# Fitting a nanobody to the loops and strands of YkuD

A surface rich in glycine and proline poses a chemical problem: it offers few long side chains to grip, and covering its exposed backbone costs hydrogen bonds to water. This site on YkuD, a putative L,D-transpeptidase from Bacillota, mixes such loops with strands, aromatic rings and positive charges. The binder is a 119-residue nanobody. All structures and binding outcomes here are computed rather than measured.

Target sequence: MYLSPYIYSFLPLLRSPASYSITINVAARQLTLFKDGKVFKSYPVAVGKPSTPTPRGNFTIINKAVNPGGPFGARWLGLSKKGYGIHGTNNPSSIGKAVSNGCIRLHNPNVIELYNLVPIGTPVRIV

Starting nanobody: QLQLVESGGGLVQPGGSLRLSCEASGFTFSDLDFGWYRQAPGKQRELVAFITFGGSTEYADSVKGRFTISRDNAKNTVYLQMNSLRPEDTAIYYCAAYDIGTPTFQVYWGKGTPVTVSS

This is the structural model for those sequences.
Amino acid sequence: MYLSPYIYSFLPLLRSPASYSITINVAARQLTLFKDGKVFKSYPVAVGKPSTPTPRGNFTIINKAVNPGGPFGARWLGLSKKGYGIHGTNNPSSIGKAVSNGCIRLHNPNVIELYNLVPIGTPVRIV
Amino acid sequence: QLQLVESGGGLVQPGGSLRLSCEASGFTFSDLDFGWYRQAPGKQRELVAFITFGGSTEYADSVKGRFTISRDNAKNTVYLQMNSLRPEDTAIYYCAAYDIGTPTFQVYWGKGTPVTVSS
Repeated sequence: MYLSPYIYSFLPLLRSPASYSITINVAARQLTLFKDGKVFKSYPVAVGKPSTPTPRGNFTIINKAVNPGGPFGARWLGLSKKGYGIHGTNNPSSIGKAVSNGCIRLHNPNVIELYNLVPIGTPVRIV
Repeated sequence: QLQLVESGGGLVQPGGSLRLSCEASGFTFSDLDFGWYRQAPGKQRELVAFITFGGSTEYADSVKGRFTISRDNAKNTVYLQMNSLRPEDTAIYYCAAYDIGTPTFQVYWGKGTPVTVSS
């Protein structure tokens, strides 16, 4: 509650928590999670089939859900592109393939880990 | 508020057909994804068919080739055409609406419509 003058000297060091970003390489079927600008984790993914391609561009995570059900598997992380998200799967054999309706699928343990690490607002680049 | 009302269930003989309807009200229908689920006595609720807001579909393996999900955005209605019905299709069928574009992910459920396939 009370702040001394000497506490203010630490305010630049009390910046935001770890800065995460996500890059999804559609051709490689890989999602890379960056922490403070460095590669932290990498996951195999399913991406959209050619007739319903995964959108390219720069997006953000706008919502998150636990156990959304149906084809979304264990977790949902919604993108700022309407109708698209990063989610789990009820079909793990699809991972590594271009077979989805455009969303990005991860194995359920991997999407649970990603969900726990990244906040709403996390930037997502899809190339 | 958002309301999902299923209809079209009933008693049918094996090999017969039924068309289920799910009328949605209170939202922008064209922005929603939809699923048909079923729950047989003593079993877990399972996804049968799914349709995106863009019209792309997916089906459970047990119903592929027999069931067709469709949507009519002008009537705010989702359909499940069920052909070549079998006794194992007996269940309560539920419509689910997915409002995934909001800041809070939302799933809404209808009350269900019973389907009985007599052996």

Numbering runs sequentially along each chain and follows no antibody scheme. Every swap is made in the binder, on the best version so far, called the working design.

## CDR3 and CDR2 around the target's Gly83

Round 1 makes the swap I100T in CDR3. The binder's Ile100 rests against the target's Trp76 and Gly83 and forms a backbone hydrogen bond to its Asn63. The swap is predicted to improve binding and is kept. Thr100 retains the hydrogen bond and the Trp76 contact but leaves Gly83. No new contact explains the gain, though a smaller, more polar side chain may suit this spot.

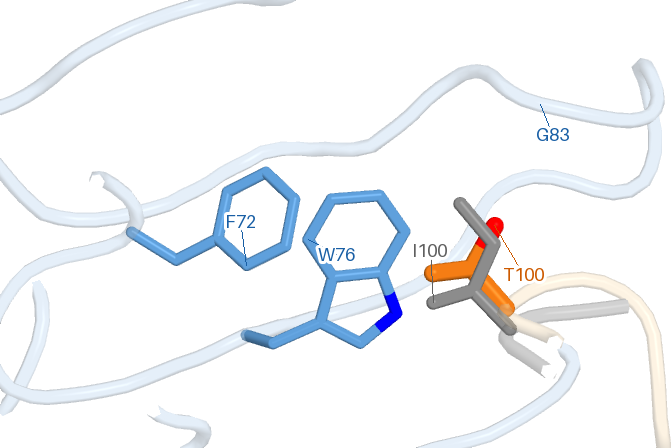
I100T is shown with the old side chain in gray, the new one in orange, and the target's Phe72, Trp76 and Gly83 in blue. Throughout, dashed lines are the polar contacts of just the one model drawn; the text follows the consensus of the predictions, so the two can differ.

Round 2 changes CDR2 with F53L/G54R. The binder's Phe53 lies against the target's Gly83 and Tyr84, while its neighbor Gly54 has no steady partner. The calculation strongly favors the pair, and both swaps enter the working design.

Leu53 now contacts the target's Lys82 and Gly83. Arg54 hydrogen-bonds to the target backbone at Gly83 and Asn101, and to Tyr84, against which it also rests. Elsewhere, the binder's Tyr98 gains contact with the target's Gly70. Arginine's long reach and multiple donors plausibly suit exposed backbone carbonyls, but this round cannot divide the credit between the swaps.

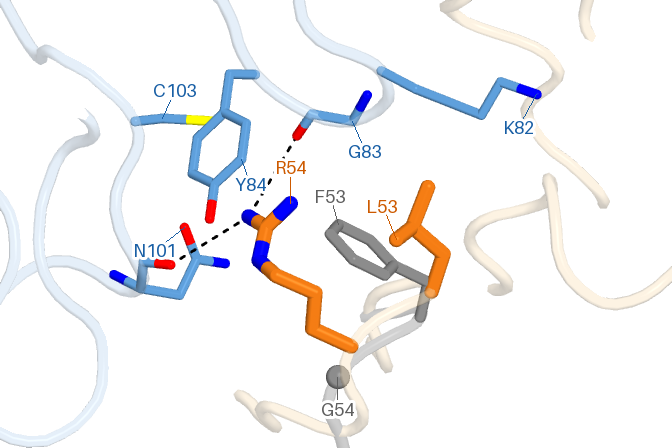
F53L/G54R is shown with the target's Lys82, Gly83, Tyr84, Asn101 and Cys103.

## Around the target's Asn63 and Asn101

Round 3 tries T104I at a CDR3 threonine with no lasting target contact. The variant scores about level with the working design, which stays as it is. Ile104 finds no partner either, so its extra hydrophobic surface probably goes unused.

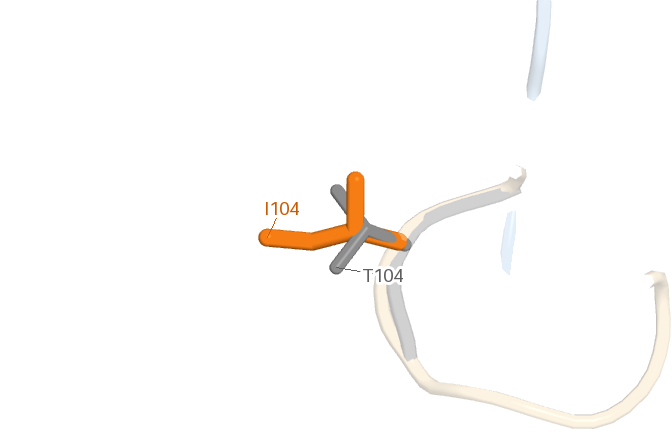
T104I is shown with no target residue near enough to draw.

In round 4, S56D replaces a CDR2 serine that only grazes the target's Thr52 and Asn101. Predicted binding hardly changes, and the swap is set aside. Asp56 settles against Asn101, and the binder's Glu58 gains a hydrogen bond to that same residue. The cost of drawing a carboxylate partly out of water may offset these contacts.

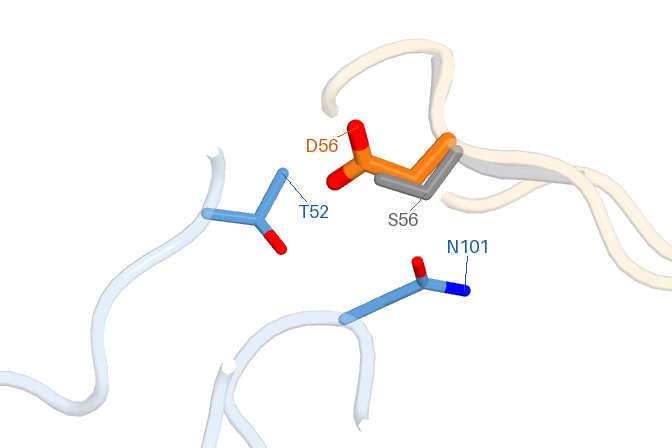
S56D appears beside the target's Thr52 and Asn101.

Round 5 tests T100V, where the binder's threonine touches the target's Trp76 and makes the backbone hydrogen bond to Asn63. Valine is disfavored by the calculation, so threonine stays. Val100 keeps both interactions, leaving the loss unexplained by contacts. Valine has nearly threonine's shape, with a methyl in place of the hydroxyl. Since isoleucine also scores below threonine, polarity seems a likelier explanation than size alone.

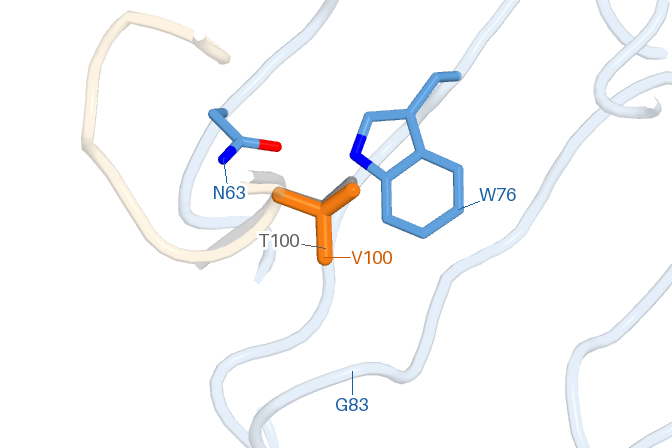
T100V is shown with the target's Asn63, Trp76 and Gly83.

Round 6 introduces T102G at another CDR3 residue that makes a backbone hydrogen bond to the target's Asn63. The change is predicted to be advantageous and is carried forward. Gly102 preserves the bond, which needs no side chain, and adds no contact. Perhaps glycine's conformational freedom lets the loop meet the target strand with less strain.

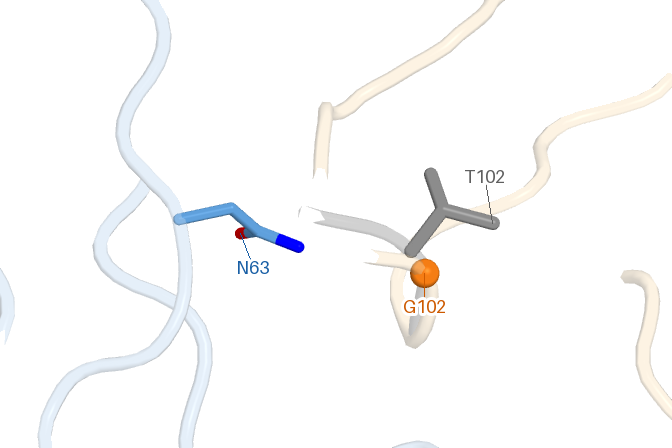
T102G appears next to the target's Asn63.

## The target's Gly70–Phe72 loop and the interface rim

Round 7 makes F50S in CDR2, where the phenylalanine ring covers the target's Gly70, Pro71 and Phe72. This swap is predicted to impair binding and is dropped. Ser50 only brushes Pro71. The binder's Tyr37 gains contact with the target's Gly70, but the binder's Tyr98 loses its contact with Gly69 and its hydrogen bond to the Gly70 backbone in that same target loop. The binder's Ser56 also slips off the target's Asn101. The ring probably supplies a broad face for the loop and helps hold neighboring contacts in place.

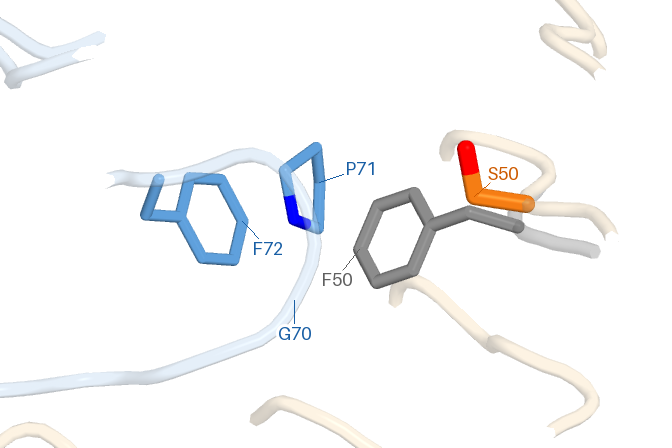
F50S is shown with the target's Gly70, Pro71 and Phe72.

Round 8 brings Q106R to a CDR3 glutamine that has no regular partner on the target. The calculation shows no real preference, and glutamine remains. Arg106 is likewise unengaged, which suggests that arginine needs suitable partners within reach to contribute.

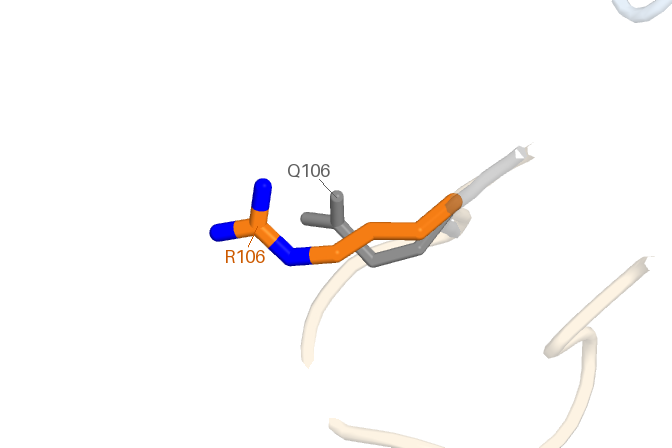
Q106R is pictured with no target residue close enough to include.

Round 9 tries S56G, removing a binder side chain that now rests on the target's Asn101. The swap is predicted to be tolerated, without gain, and is not kept. Gly56 only skims Asn101, while the binder's Arg54 adds a hydrogen bond to the backbone of the target's Lys82. With serine, aspartate and glycine faring alike, this side chain appears to matter little.

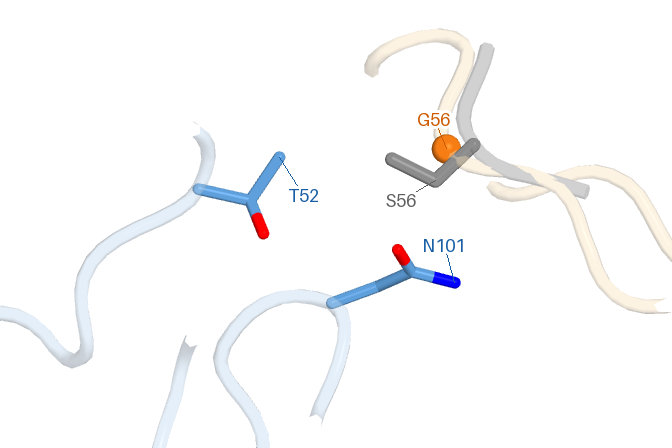
S56G is drawn with the target's Thr52 and Asn101.

In round 10, T104L replaces a binder threonine that now lightly touches the target's Asn63. The result scores neither clearly above nor below the working design, which stands. Leu104 makes the same faint contact and probably lies too far out to bury much surface.

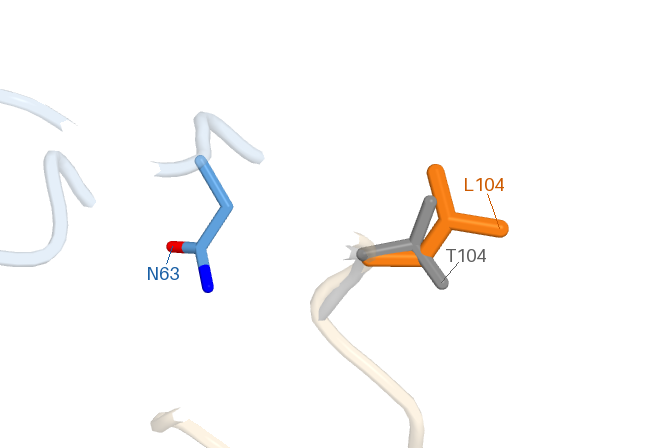
T104L is shown near the target's Asn63.

Round 11 tests F50Y on the binder ring that lies over the target's Gly70, Pro71 and Phe72. Tyrosine is predicted to be tolerated but no better, so phenylalanine stays. Tyr50 contacts Pro71 and Phe72, though no longer Gly70. Set beside the serine result, this suggests that the ring matters and that an added hydroxyl can be accommodated.

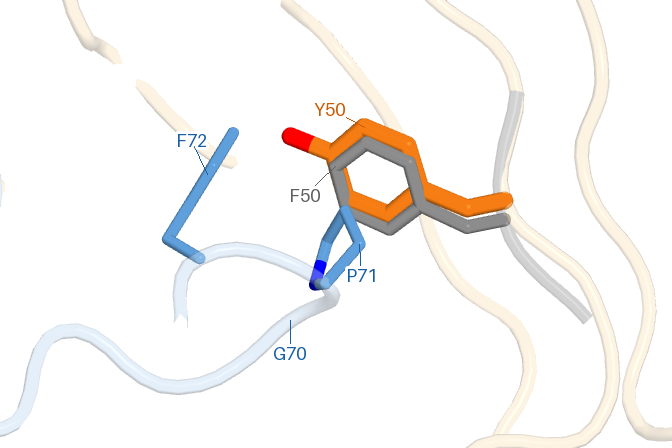
F50Y appears with the target's Gly70, Pro71 and Phe72.

Round 12 makes P103V, at a CDR3 proline in glancing contact with the target's Ile62 and Asn63. The calculation is indifferent, and proline is retained. Val103 touches both just as lightly, while the binder's Ser56 loses contact with the target's Asn101. The loop apparently does not depend on proline's rigidity here.

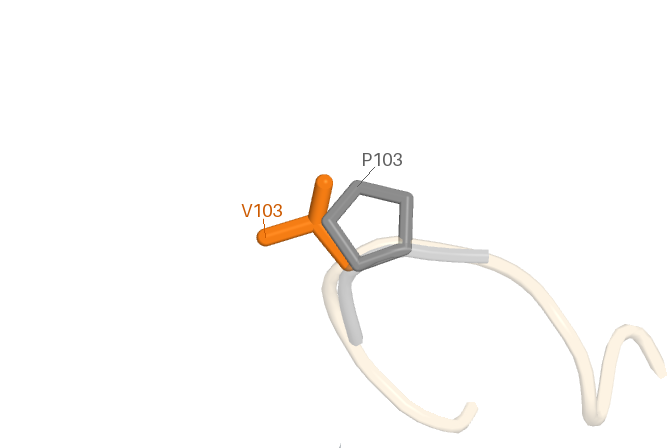
P103V is shown with no target residue within drawing distance.

Round 13 combines earlier swaps as T104I/Q106R. The binder's Thr104 grazes the target's Asn63, and the binder's Gln106 has no steady contact. Together the swaps leave predicted binding about the same, and neither is adopted. Ile104 still only grazes Asn63 and Arg106 stays unpartnered, consistent with both positions being peripheral.

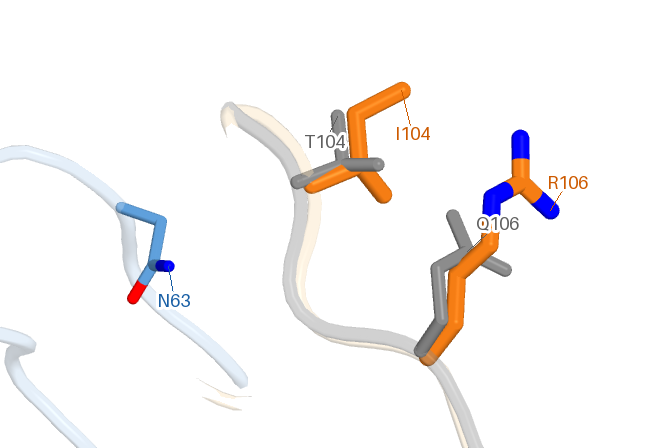
T104I/Q106R is drawn with the target's Asn63.

## The target's Lys82 loop and Trp76 patch

Round 14 tries D31N in CDR1, where aspartate lies against the target's Lys82 and forms a salt bridge with it. The variant scores on a par with the working design, so aspartate remains. Asn31 keeps the packing and replaces the salt bridge with a hydrogen bond. A neutral partner may suffice because the attraction between charges is partly canceled by the cost of shedding their water.

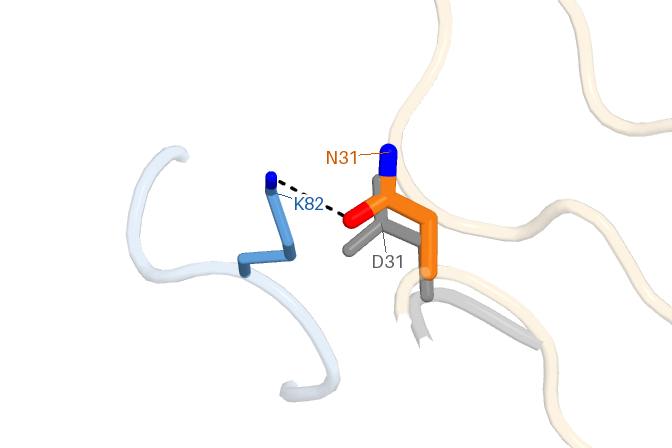
D31N is shown beside the target's Lys82.

Round 15 makes R54S/F105V. The binder's Arg54 hydrogen-bonds to the target's Tyr84 and to the backbone of Gly83 and Asn101, and it also leans on Tyr84. In CDR3, Phe105 nestles among the target's Ala65, Pro68, Phe72 and Trp76. The pair is predicted to be severely damaging and is discarded.

Ser54 holds no steady contact, and Val105 keeps Ala65 and Trp76 but loses Pro68 and Phe72. Both shorter side chains probably lack the necessary reach, although their shares of the loss cannot be separated.

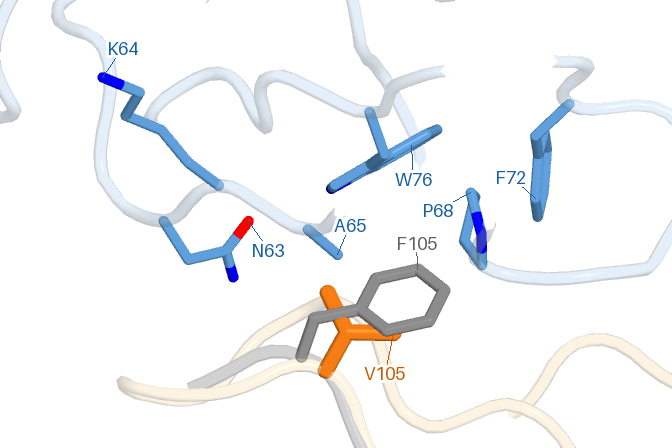
F105V is shown with the target's Asn63, Lys64, Ala65, Pro68, Phe72 and Trp76.

## The interface as a whole

The best design carries F53L/G54R/I100T/T102G. It scores far above the starting nanobody, and its interface is modelled with confidence.

Final nanobody: QLQLVESGGGLVQPGGSLRLSCEASGFTFSDLDFGWYRQAPGKQRELVAFITLRGSTEYADSVKGRFTISRDNAKNTVYLQMNSLRPEDTAIYYCAAYDTGGPTFQVYWGKGTPVTVSS

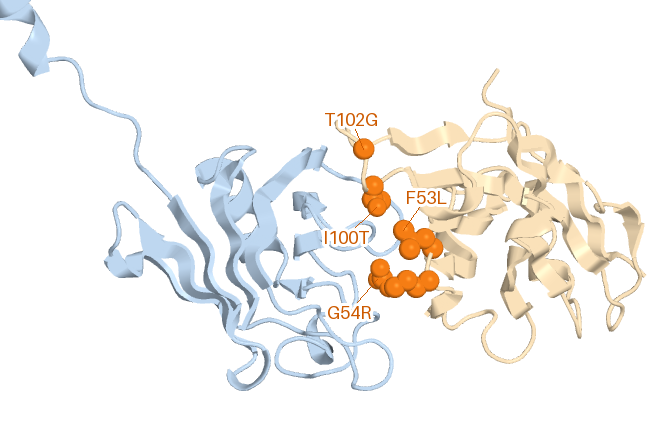
The final complex shows the target in pale blue and the binder in pale orange, with side chains that differ from the start as orange spheres.

The predictions favor an aromatic ring, phenylalanine or tyrosine, at binder position 50 over the target's Pro71 and Phe72. The binder's Tyr37, Leu47 and Tyr98 engage the same loop, and its Glu58 pairs with the target's Arg105, though none of these is varied. Also favored in the binder are Leu53 with Arg54, which supplies hydrogen bonds around the target's Gly83, Tyr84 and Asn101, and Phe105 on the target's Trp76 patch. The evidence for these positions comes only from paired swaps.

Along the target's Asn63, the predictions favor backbone hydrogen bonds from a CDR3 with a small polar threonine at 100 and glycine at 102. Binder position 31 accepts aspartate or asparagine opposite the target's Lys82, and the swaps tried at binder positions 56, 103, 104 and 106 make little difference. The calculations argue against replacing the ring at 50 with serine, placing isoleucine or valine at 100, and shortening 54 and 105 together.